The target was an anti-sigma factor antagonist from Streptomyces, a member of a protein family that helps regulate bacterial transcription. The site on it was a mostly helical surface, mixing hydrophobic side chains with polar ones, and the binder was a nanobody of 117 residues.

Target sequence: MIQPRPLTVDHTSDRRGTLLTLCGELDYEATGCVQEALRHVRLSAGERLVLDLSAVTFCDSNGVTLLVGAHRTARAQDADLAVTGLLPPVAKVLRITGLDTVLAVYGTPEEAFADVP

Starting nanobody: QVQLQESGGGLVQAGGSLRLSCAASGSISSLMRVGWYRQAPGKQRELVAVIILGIINSADSVKGRFTISRDNAKNTVYLQMDSLRPEDTAVYYCNALGFSPSGPSYWGQGTQVTVSS

Residues are numbered sequentially along each chain, without an antibody numbering scheme. Every structure and binding effect described here was computed, and none was measured in an experiment.

In the starting model, the nanobody's CDR2 loop lay against the target around Val68, Leu99 and Val102, while CDR1 and CDR3 met the region around Ser61, Ile96 and Thr97. Each mutant was built on, and compared with, the best design up to that point, called the parent sequence.

## Histidine at 53

With p.Leu53His, the nanobody ranked below the parent sequence in predicted binding. Leu53, in CDR2, had rested on the target's Val64, Thr65 and Val68, with a backbone hydrogen bond to Arg72. The mutant could not be placed reliably, but a polar ring plausibly suited those valines less well than leucine did.

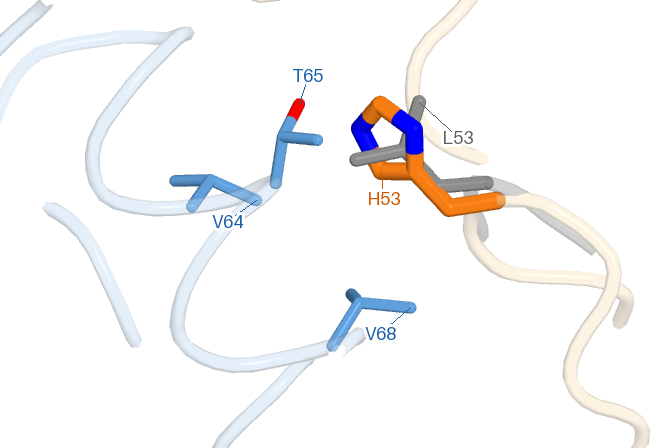
The p.Leu53His substitution, with the old side chain in gray, the new one in orange, and target residues Val64, Thr65 and Val68 in blue. Dashes in these pictures mark polar contacts in a single prediction; some don't hold up in repeat predictions, and the text doesn't count them.

## Tryptophan at 32

For the p.Met32Trp mutant, modelled binding to the target deteriorated. Met32, in CDR1, had fitted against the target's Ser61, Val64 and Thr97, and no dependable complex emerged with tryptophan. Methionine is slim and flexible, so a rigid double ring may have been too bulky for the same space.

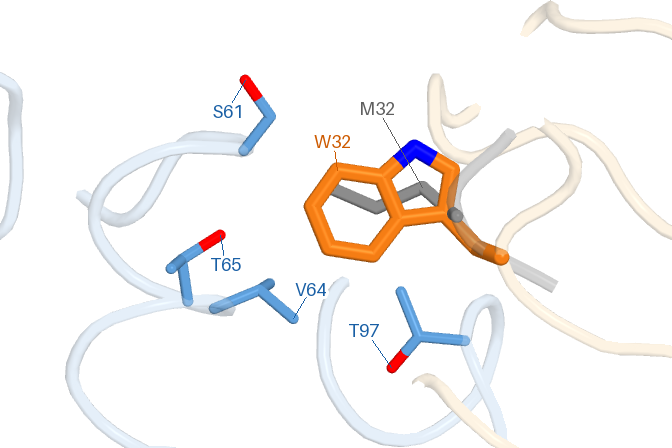
The p.Met32Trp substitution beside target residues Ser61, Val64, Thr65 and Thr97.

## Leucine at 57

The prediction for p.Asn57Leu was that binding went down. Asn57, in CDR2, had formed a hydrogen bond with the target's Thr101 and leaned on Val102. Leucine is similar in size but wholly nonpolar, which may have been unfavorable beside the threonine hydroxyl. The mutant's placement was too uncertain to confirm this.

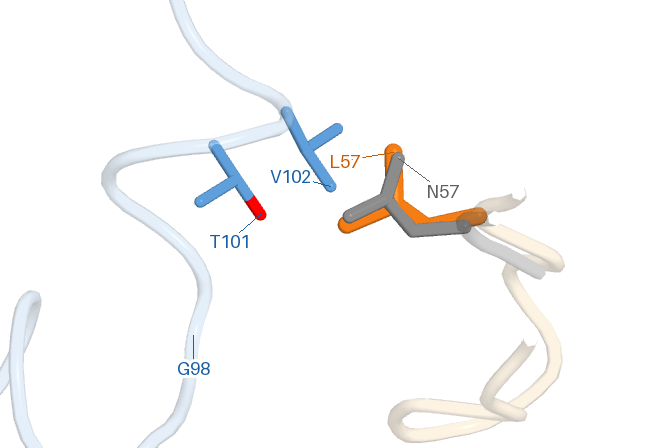
The p.Asn57Leu substitution near target residues Gly98, Thr101 and Val102.

## Arginine at 52

The computed interaction between the target and the p.Ile52Arg mutant suffered badly. Ile52, in CDR2, had covered the target's Gly98 and Leu99, neither of which offers a countercharge. No trustworthy arrangement was found for the mutant, and the cost of burying a charge on a nonpolar patch is a likely explanation.

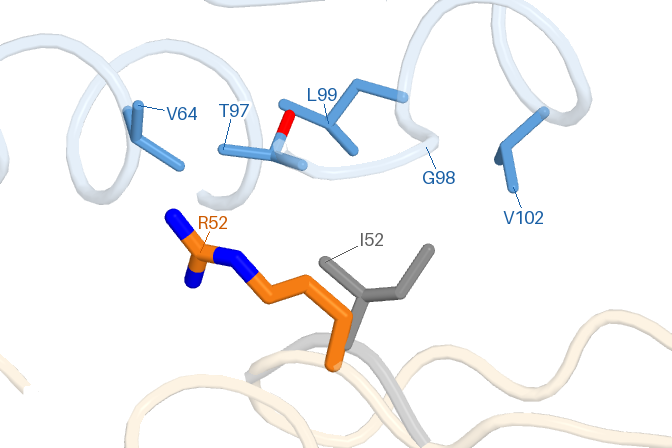
The p.Ile52Arg mutant laid onto the parent's pose, with target residues Val64, Thr97, Gly98, Leu99 and Val102.

## Arginine at 101

The p.Pro101Arg mutant was expected to bind less avidly than the parent sequence. The nanobody's Pro101, in CDR3, had sat against the target's Asp60, Ser61 and Val93. Arginine can pair with aspartate, but the model gave no reliable geometry to support that. Losing proline's rigidity may have unsettled the loop.

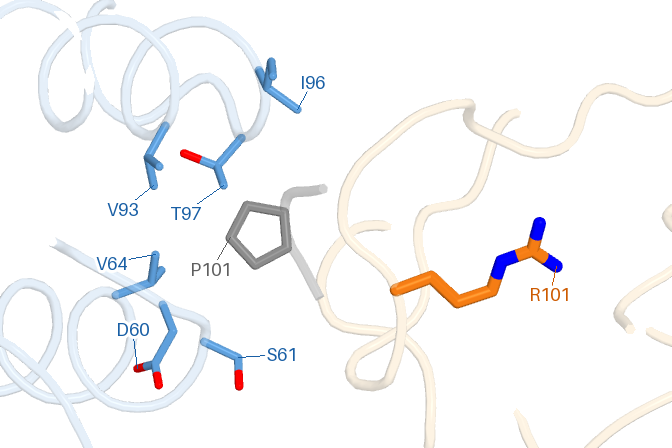
The p.Pro101Arg mutant laid onto the parent's pose, with target residues including Asp60, Ser61 and Val93.

## Lysines at 57 and 99

Applied together, p.Asn57Lys and p.Phe99Lys yielded a tighter predicted binder, which became the parent sequence. Lys57 lay against the target's Thr101, giving up asparagine's hydrogen bond and its contact with Val102. In CDR3, Lys99 only grazed the target's Ser61, as phenylalanine had. These contacts did not explain the gain, and neither substitution could be credited alone.

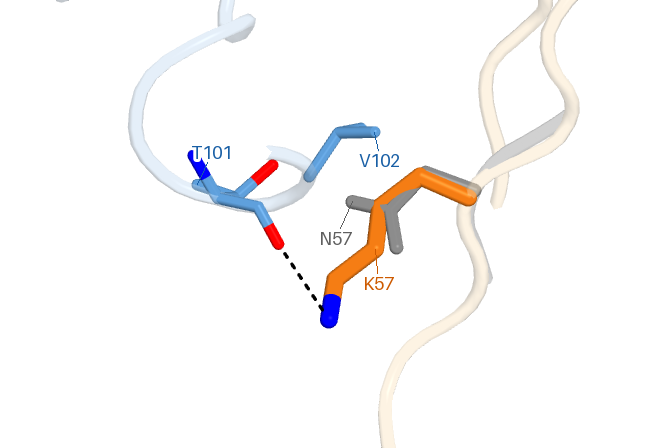
The p.Asn57Lys substitution beside target residues Thr101 and Val102.

## Serine at 54

With p.Gly54Ser, the nanobody ranked above the parent sequence in modelled binding, and the substitution was kept. Gly54 had brushed the target's Arg72, and serine brushed Val68 as well. Next door in CDR2, Leu53 gained packing against the target's Thr65 but lost its backbone hydrogen bond to Arg72. Serine is less flexible than glycine, so the benefit may have come from a steadier loop.

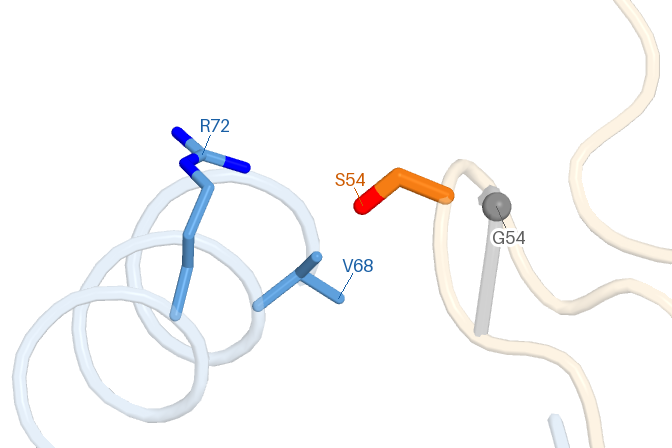
The p.Gly54Ser substitution near target residues Val68 and Arg72.

## Tryptophan at 55

For the p.Ile55Trp mutant, predicted binding deteriorated sharply. Ile55, in CDR2, had nestled among the target's Val68, His71 and Val102, whereas the mutant found no convincing position. Both side chains are hydrophobic, which points to size and shape as the probable difficulty.

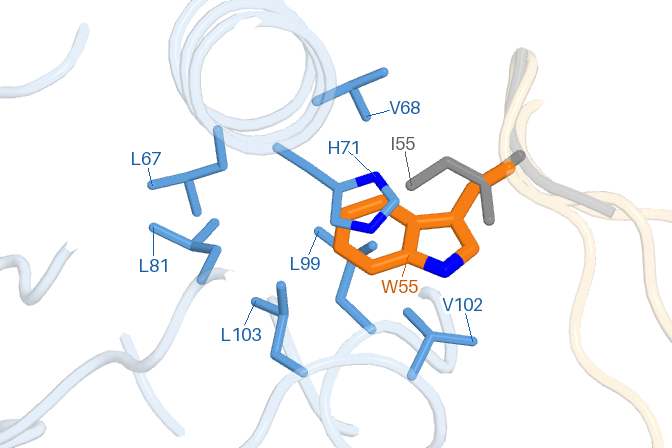
The p.Ile55Trp substitution among target residues including Val68, His71, Leu99 and Val102.

## Aromatic rings at 52 and 53

The call for p.Ile52Phe with p.Leu53Tyr was that computed binding fell. Phe52 kept isoleucine's contacts with the target's Gly98 and Leu99 and spread onto Val64, Val68, Thr97 and Val102. Tyr53 held only Val68, losing Val64 and Thr65.

Elsewhere, the nanobody's Arg33 shifted its hydrogen bond from the backbone of target Ile96 to that of Thr97, its Leu97 left Ile96, and its Met32 left Ser61. Together the rings seem to have displaced their neighbors, a reminder that a side chain can touch more of the target while the overall fit worsens.

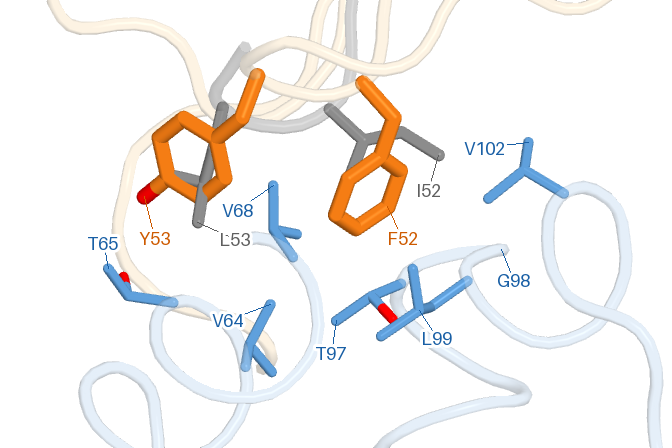
The p.Ile52Phe and p.Leu53Tyr substitutions with target residues including Val64, Val68, Gly98 and Leu99.

## Glycine at 100

The modelled interaction between the target and the p.Ser100Gly mutant suffered. Ser100, in CDR3, had made no consistent contact, and glycine merely skimmed the target's Ser61. The nanobody's Lys99 gained packing on that serine while its Pro101 lost it. This exchange gave no clear explanation, although glycine may have made the loop too mobile.

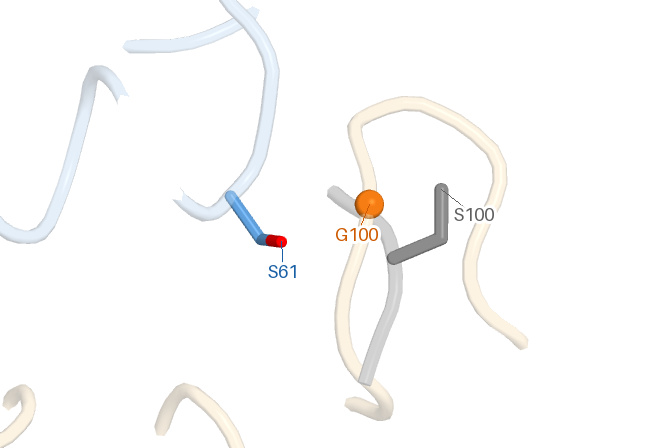
The p.Ser100Gly substitution beside target residue Ser61.

## Phenylalanine at 103

The p.Gly103Phe mutant was predicted to bind far more avidly than the parent sequence, and it was carried forward. Gly103, in CDR3, had had no lasting contact with the target. The new ring lay across the target's Val93, Ile96 and Thr97, probably burying hydrophobic surface that glycine could not cover.

The surrounding interface rearranged too. The nanobody's Lys57, Lys99 and Ser100 gained packing against target Thr101, Ser61 and Asp60, respectively. Meanwhile, its Pro101 withdrew from Asp60 and Ser61, and its Met32 from Thr97.

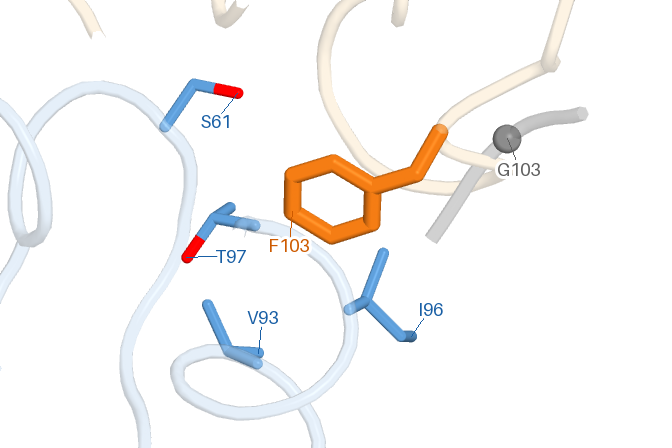
The p.Gly103Phe substitution with target residues Ser61, Val93, Ile96 and Thr97.

## Valine at 100

Applied to this new parent sequence, p.Ser100Val yielded a looser predicted binder. By now, Ser100 rested on the target's Asp60 and formed hydrogen bonds with Ser61 through both its backbone and its side chain. Valine, which has no hydroxyl, kept only a glancing contact with Ser61. The lost hydrogen bonds were the likely cost.

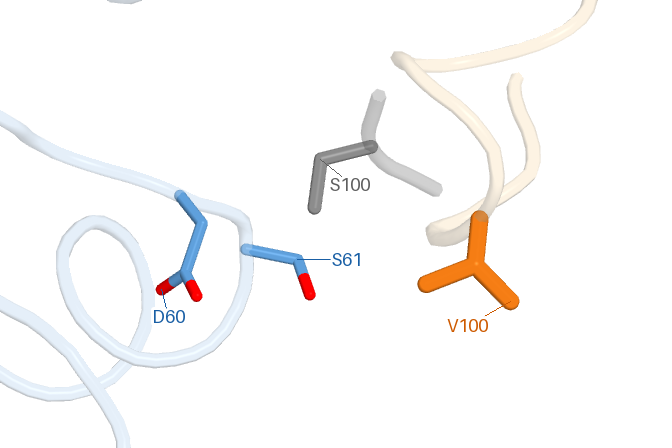
The p.Ser100Val substitution beside target residues Asp60 and Ser61.

## Leucines at 52 and 100

With p.Ile52Leu and p.Ser100Leu, the nanobody ranked below the parent sequence in computed binding. Leu52 stayed on the target's Leu99 but lost Gly98. Leu100 gave up serine's contact with target Asp60 and its hydrogen bonds to Ser61. The latter change echoed the valine mutant, but either substitution could have contributed to the decline.

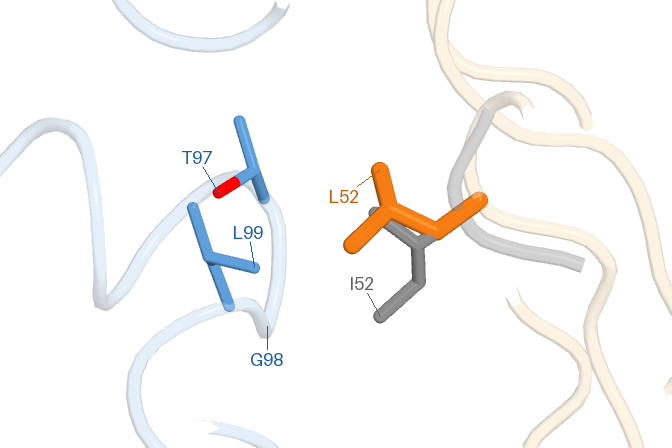
The p.Ile52Leu substitution near target residues Thr97, Gly98 and Leu99.

## Asparagine at 33

For the p.Arg33Asn mutant, expected binding deteriorated steeply. Arg33, in CDR1, had formed hydrogen bonds with the backbone of the target's Ile96 and Thr97. Arginine's long side chain ends in donors well suited to backbone carbonyls. Asparagine was probably too short to do the same, though the mutant's binding geometry remained unresolved.

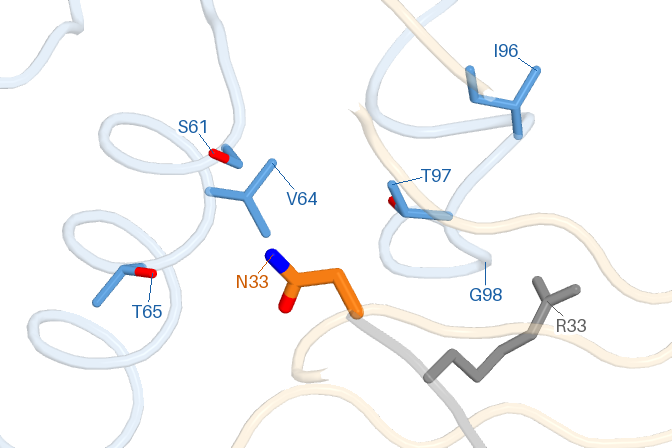
The p.Arg33Asn substitution with target residues including Ile96, Thr97 and Gly98.

## Aspartate at 55

The prediction for p.Ile55Asp was that binding dropped a long way. Aspartate retained contact with the target's His71 and Val102 and added a hydrogen bond to His71, but lost Val68. The nanobody's Ser54 also gained a hydrogen bond to target Arg72, while its Lys57 slipped off Val102. The new bonds apparently could not repay the cost of placing a charge in hydrophobic surroundings.

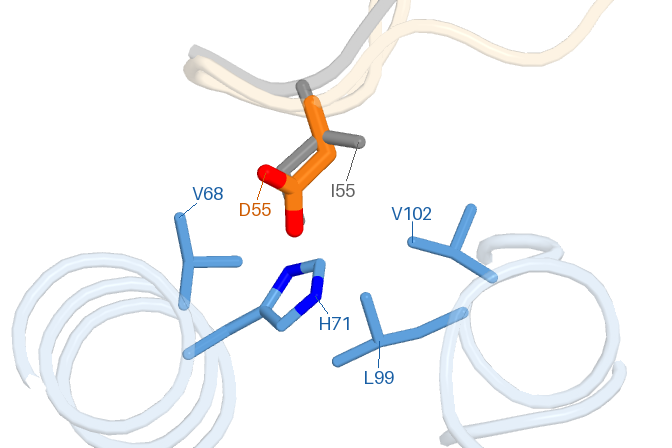
The p.Ile55Asp substitution among target residues Val68, His71, Leu99 and Val102.

## Glutamine at 32

The predicted interaction between the target and the p.Met32Gln mutant suffered heavily. Glutamine preserved methionine's contacts with the target's Ser61 and Val64, reached Thr97 and formed a hydrogen bond with Ser61. The contacts alone therefore did not explain the loss. One possibility is that stripping water from the amide cost more than its hydrogen bond returned.

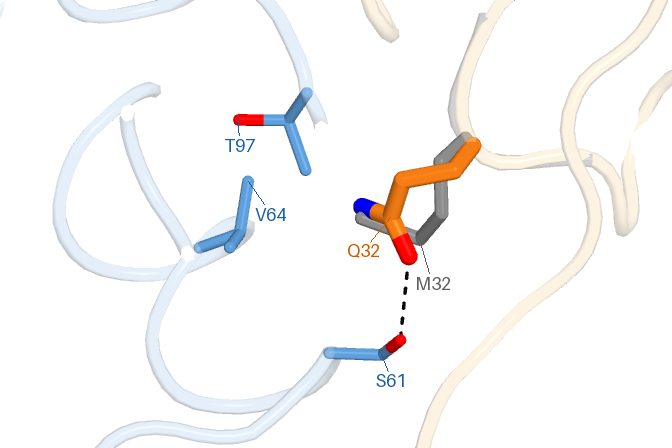
The p.Met32Gln substitution beside target residues Ser61, Val64 and Thr97.

## Arginine at 99

The p.Lys99Arg mutant was expected to bind about as well as the parent sequence, so lysine stayed. Both side chains lay against the target's Ser61. Each is long and positively charged, and this CDR3 position seemed indifferent to the shape of the tip.

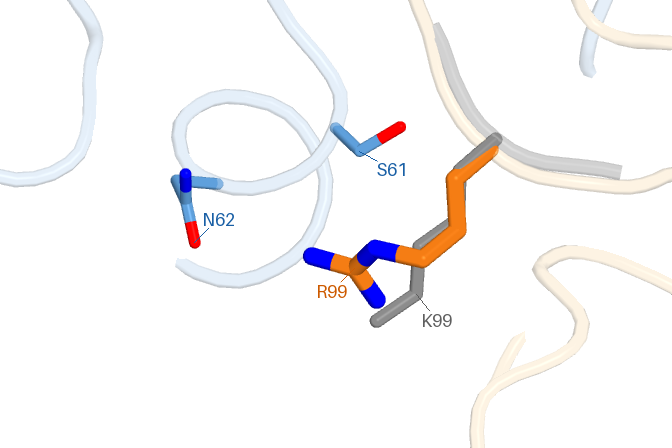
The p.Lys99Arg substitution near target residues Ser61 and Asn62.

## Aspartate at 100

The p.Ser100Asp substitution yielded a much looser binder in the model. Where serine had engaged the target's Asp60 and Ser61, aspartate made no stable contact. The nanobody's Phe103 also lost its hold on target Val93, and new hydrogen bonds from its Ser54 and the backbone of Lys99 did not compensate. Repulsion from Asp60 may explain why the setback was larger than with valine.

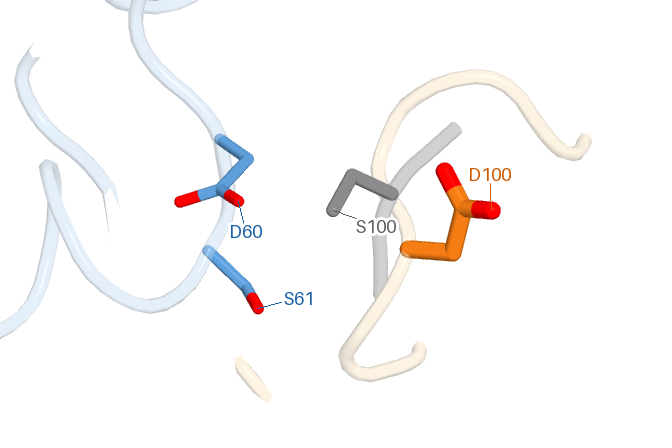
The p.Ser100Asp substitution beside target residues Asp60 and Ser61.

## Glutamine at 33

With p.Arg33Gln, the nanobody ranked below the parent sequence in predicted binding. Arginine's hydrogen bonds to the backbone of the target's Ile96 and Thr97 gave way to faint contact with those residues. The loss was milder than with asparagine, perhaps because glutamine reaches a little farther, but neither amide replaced arginine.

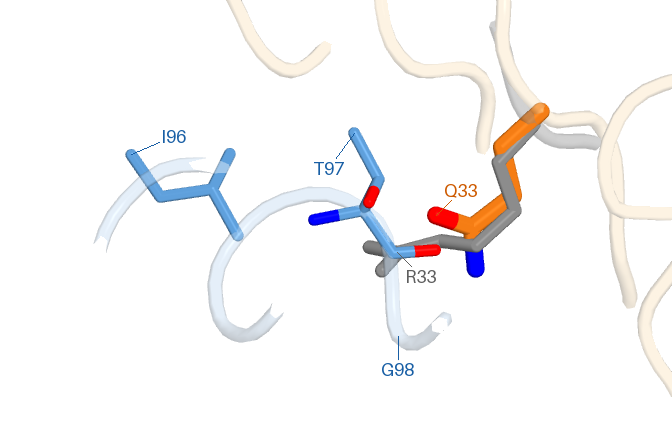
The p.Arg33Gln substitution near target residues Ile96, Thr97 and Gly98.

## The resulting design and its lessons

The best design was the one that emerged from p.Gly103Phe, which also carried p.Gly54Ser, p.Asn57Lys and p.Phe99Lys. Its predicted binding was far better than that of the starting nanobody, and its interface was modelled with confidence.

Final sequence: QVQLQESGGGLVQAGGSLRLSCAASGSISSLMRVGWYRQAPGKQRELVAVIILSIIKSADSVKGRFTISRDNAKNTVYLQMDSLRPEDTAVYYCNALGKSPSFPSYWGQGTQVTVSS

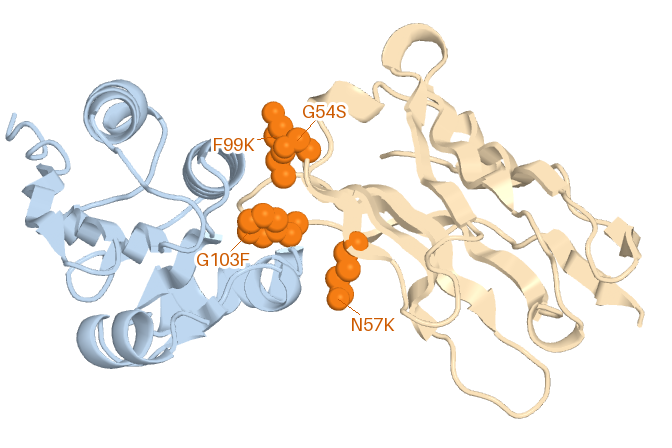
The whole final complex, with the target in pale blue, the nanobody in pale orange and the side chains that differ from the start as orange spheres.

The predictions favored a core of medium-sized hydrophobic side chains on the nanobody. Met32 met the target's Ser61 and Val64, Ile52 covered Gly98 and Leu99, Leu53 lay on Val64, Thr65 and Val68, and Ile55 sat among Val68, His71 and Val102. An aromatic ring was rewarded at position 103, where it covered target Val93 and joined the nanobody's Leu97 against Ile96 and Thr97.

Around that core, they favored a long hydrogen bond donor, Arg33, facing the target's backbone, and a small hydroxyl-bearing residue, Ser100, facing target Asp60 and Ser61. Serine was preferred to glycine at 54. The lysines at 57 and 99 were supported as a pair, with arginine an equivalent choice at 99.

The predictions disfavored bulky rings at 32 and 55 or at 52 and 53 together, polar or charged residues in the hydrophobic core, shorter amides at 33, leucine at 57 and arginine at 101. They also rejected every replacement tried at 100, above all a negative charge. On this surface, the models favored matching each side chain's size and polarity to its surroundings over simply adding contacts or hydrogen bonds.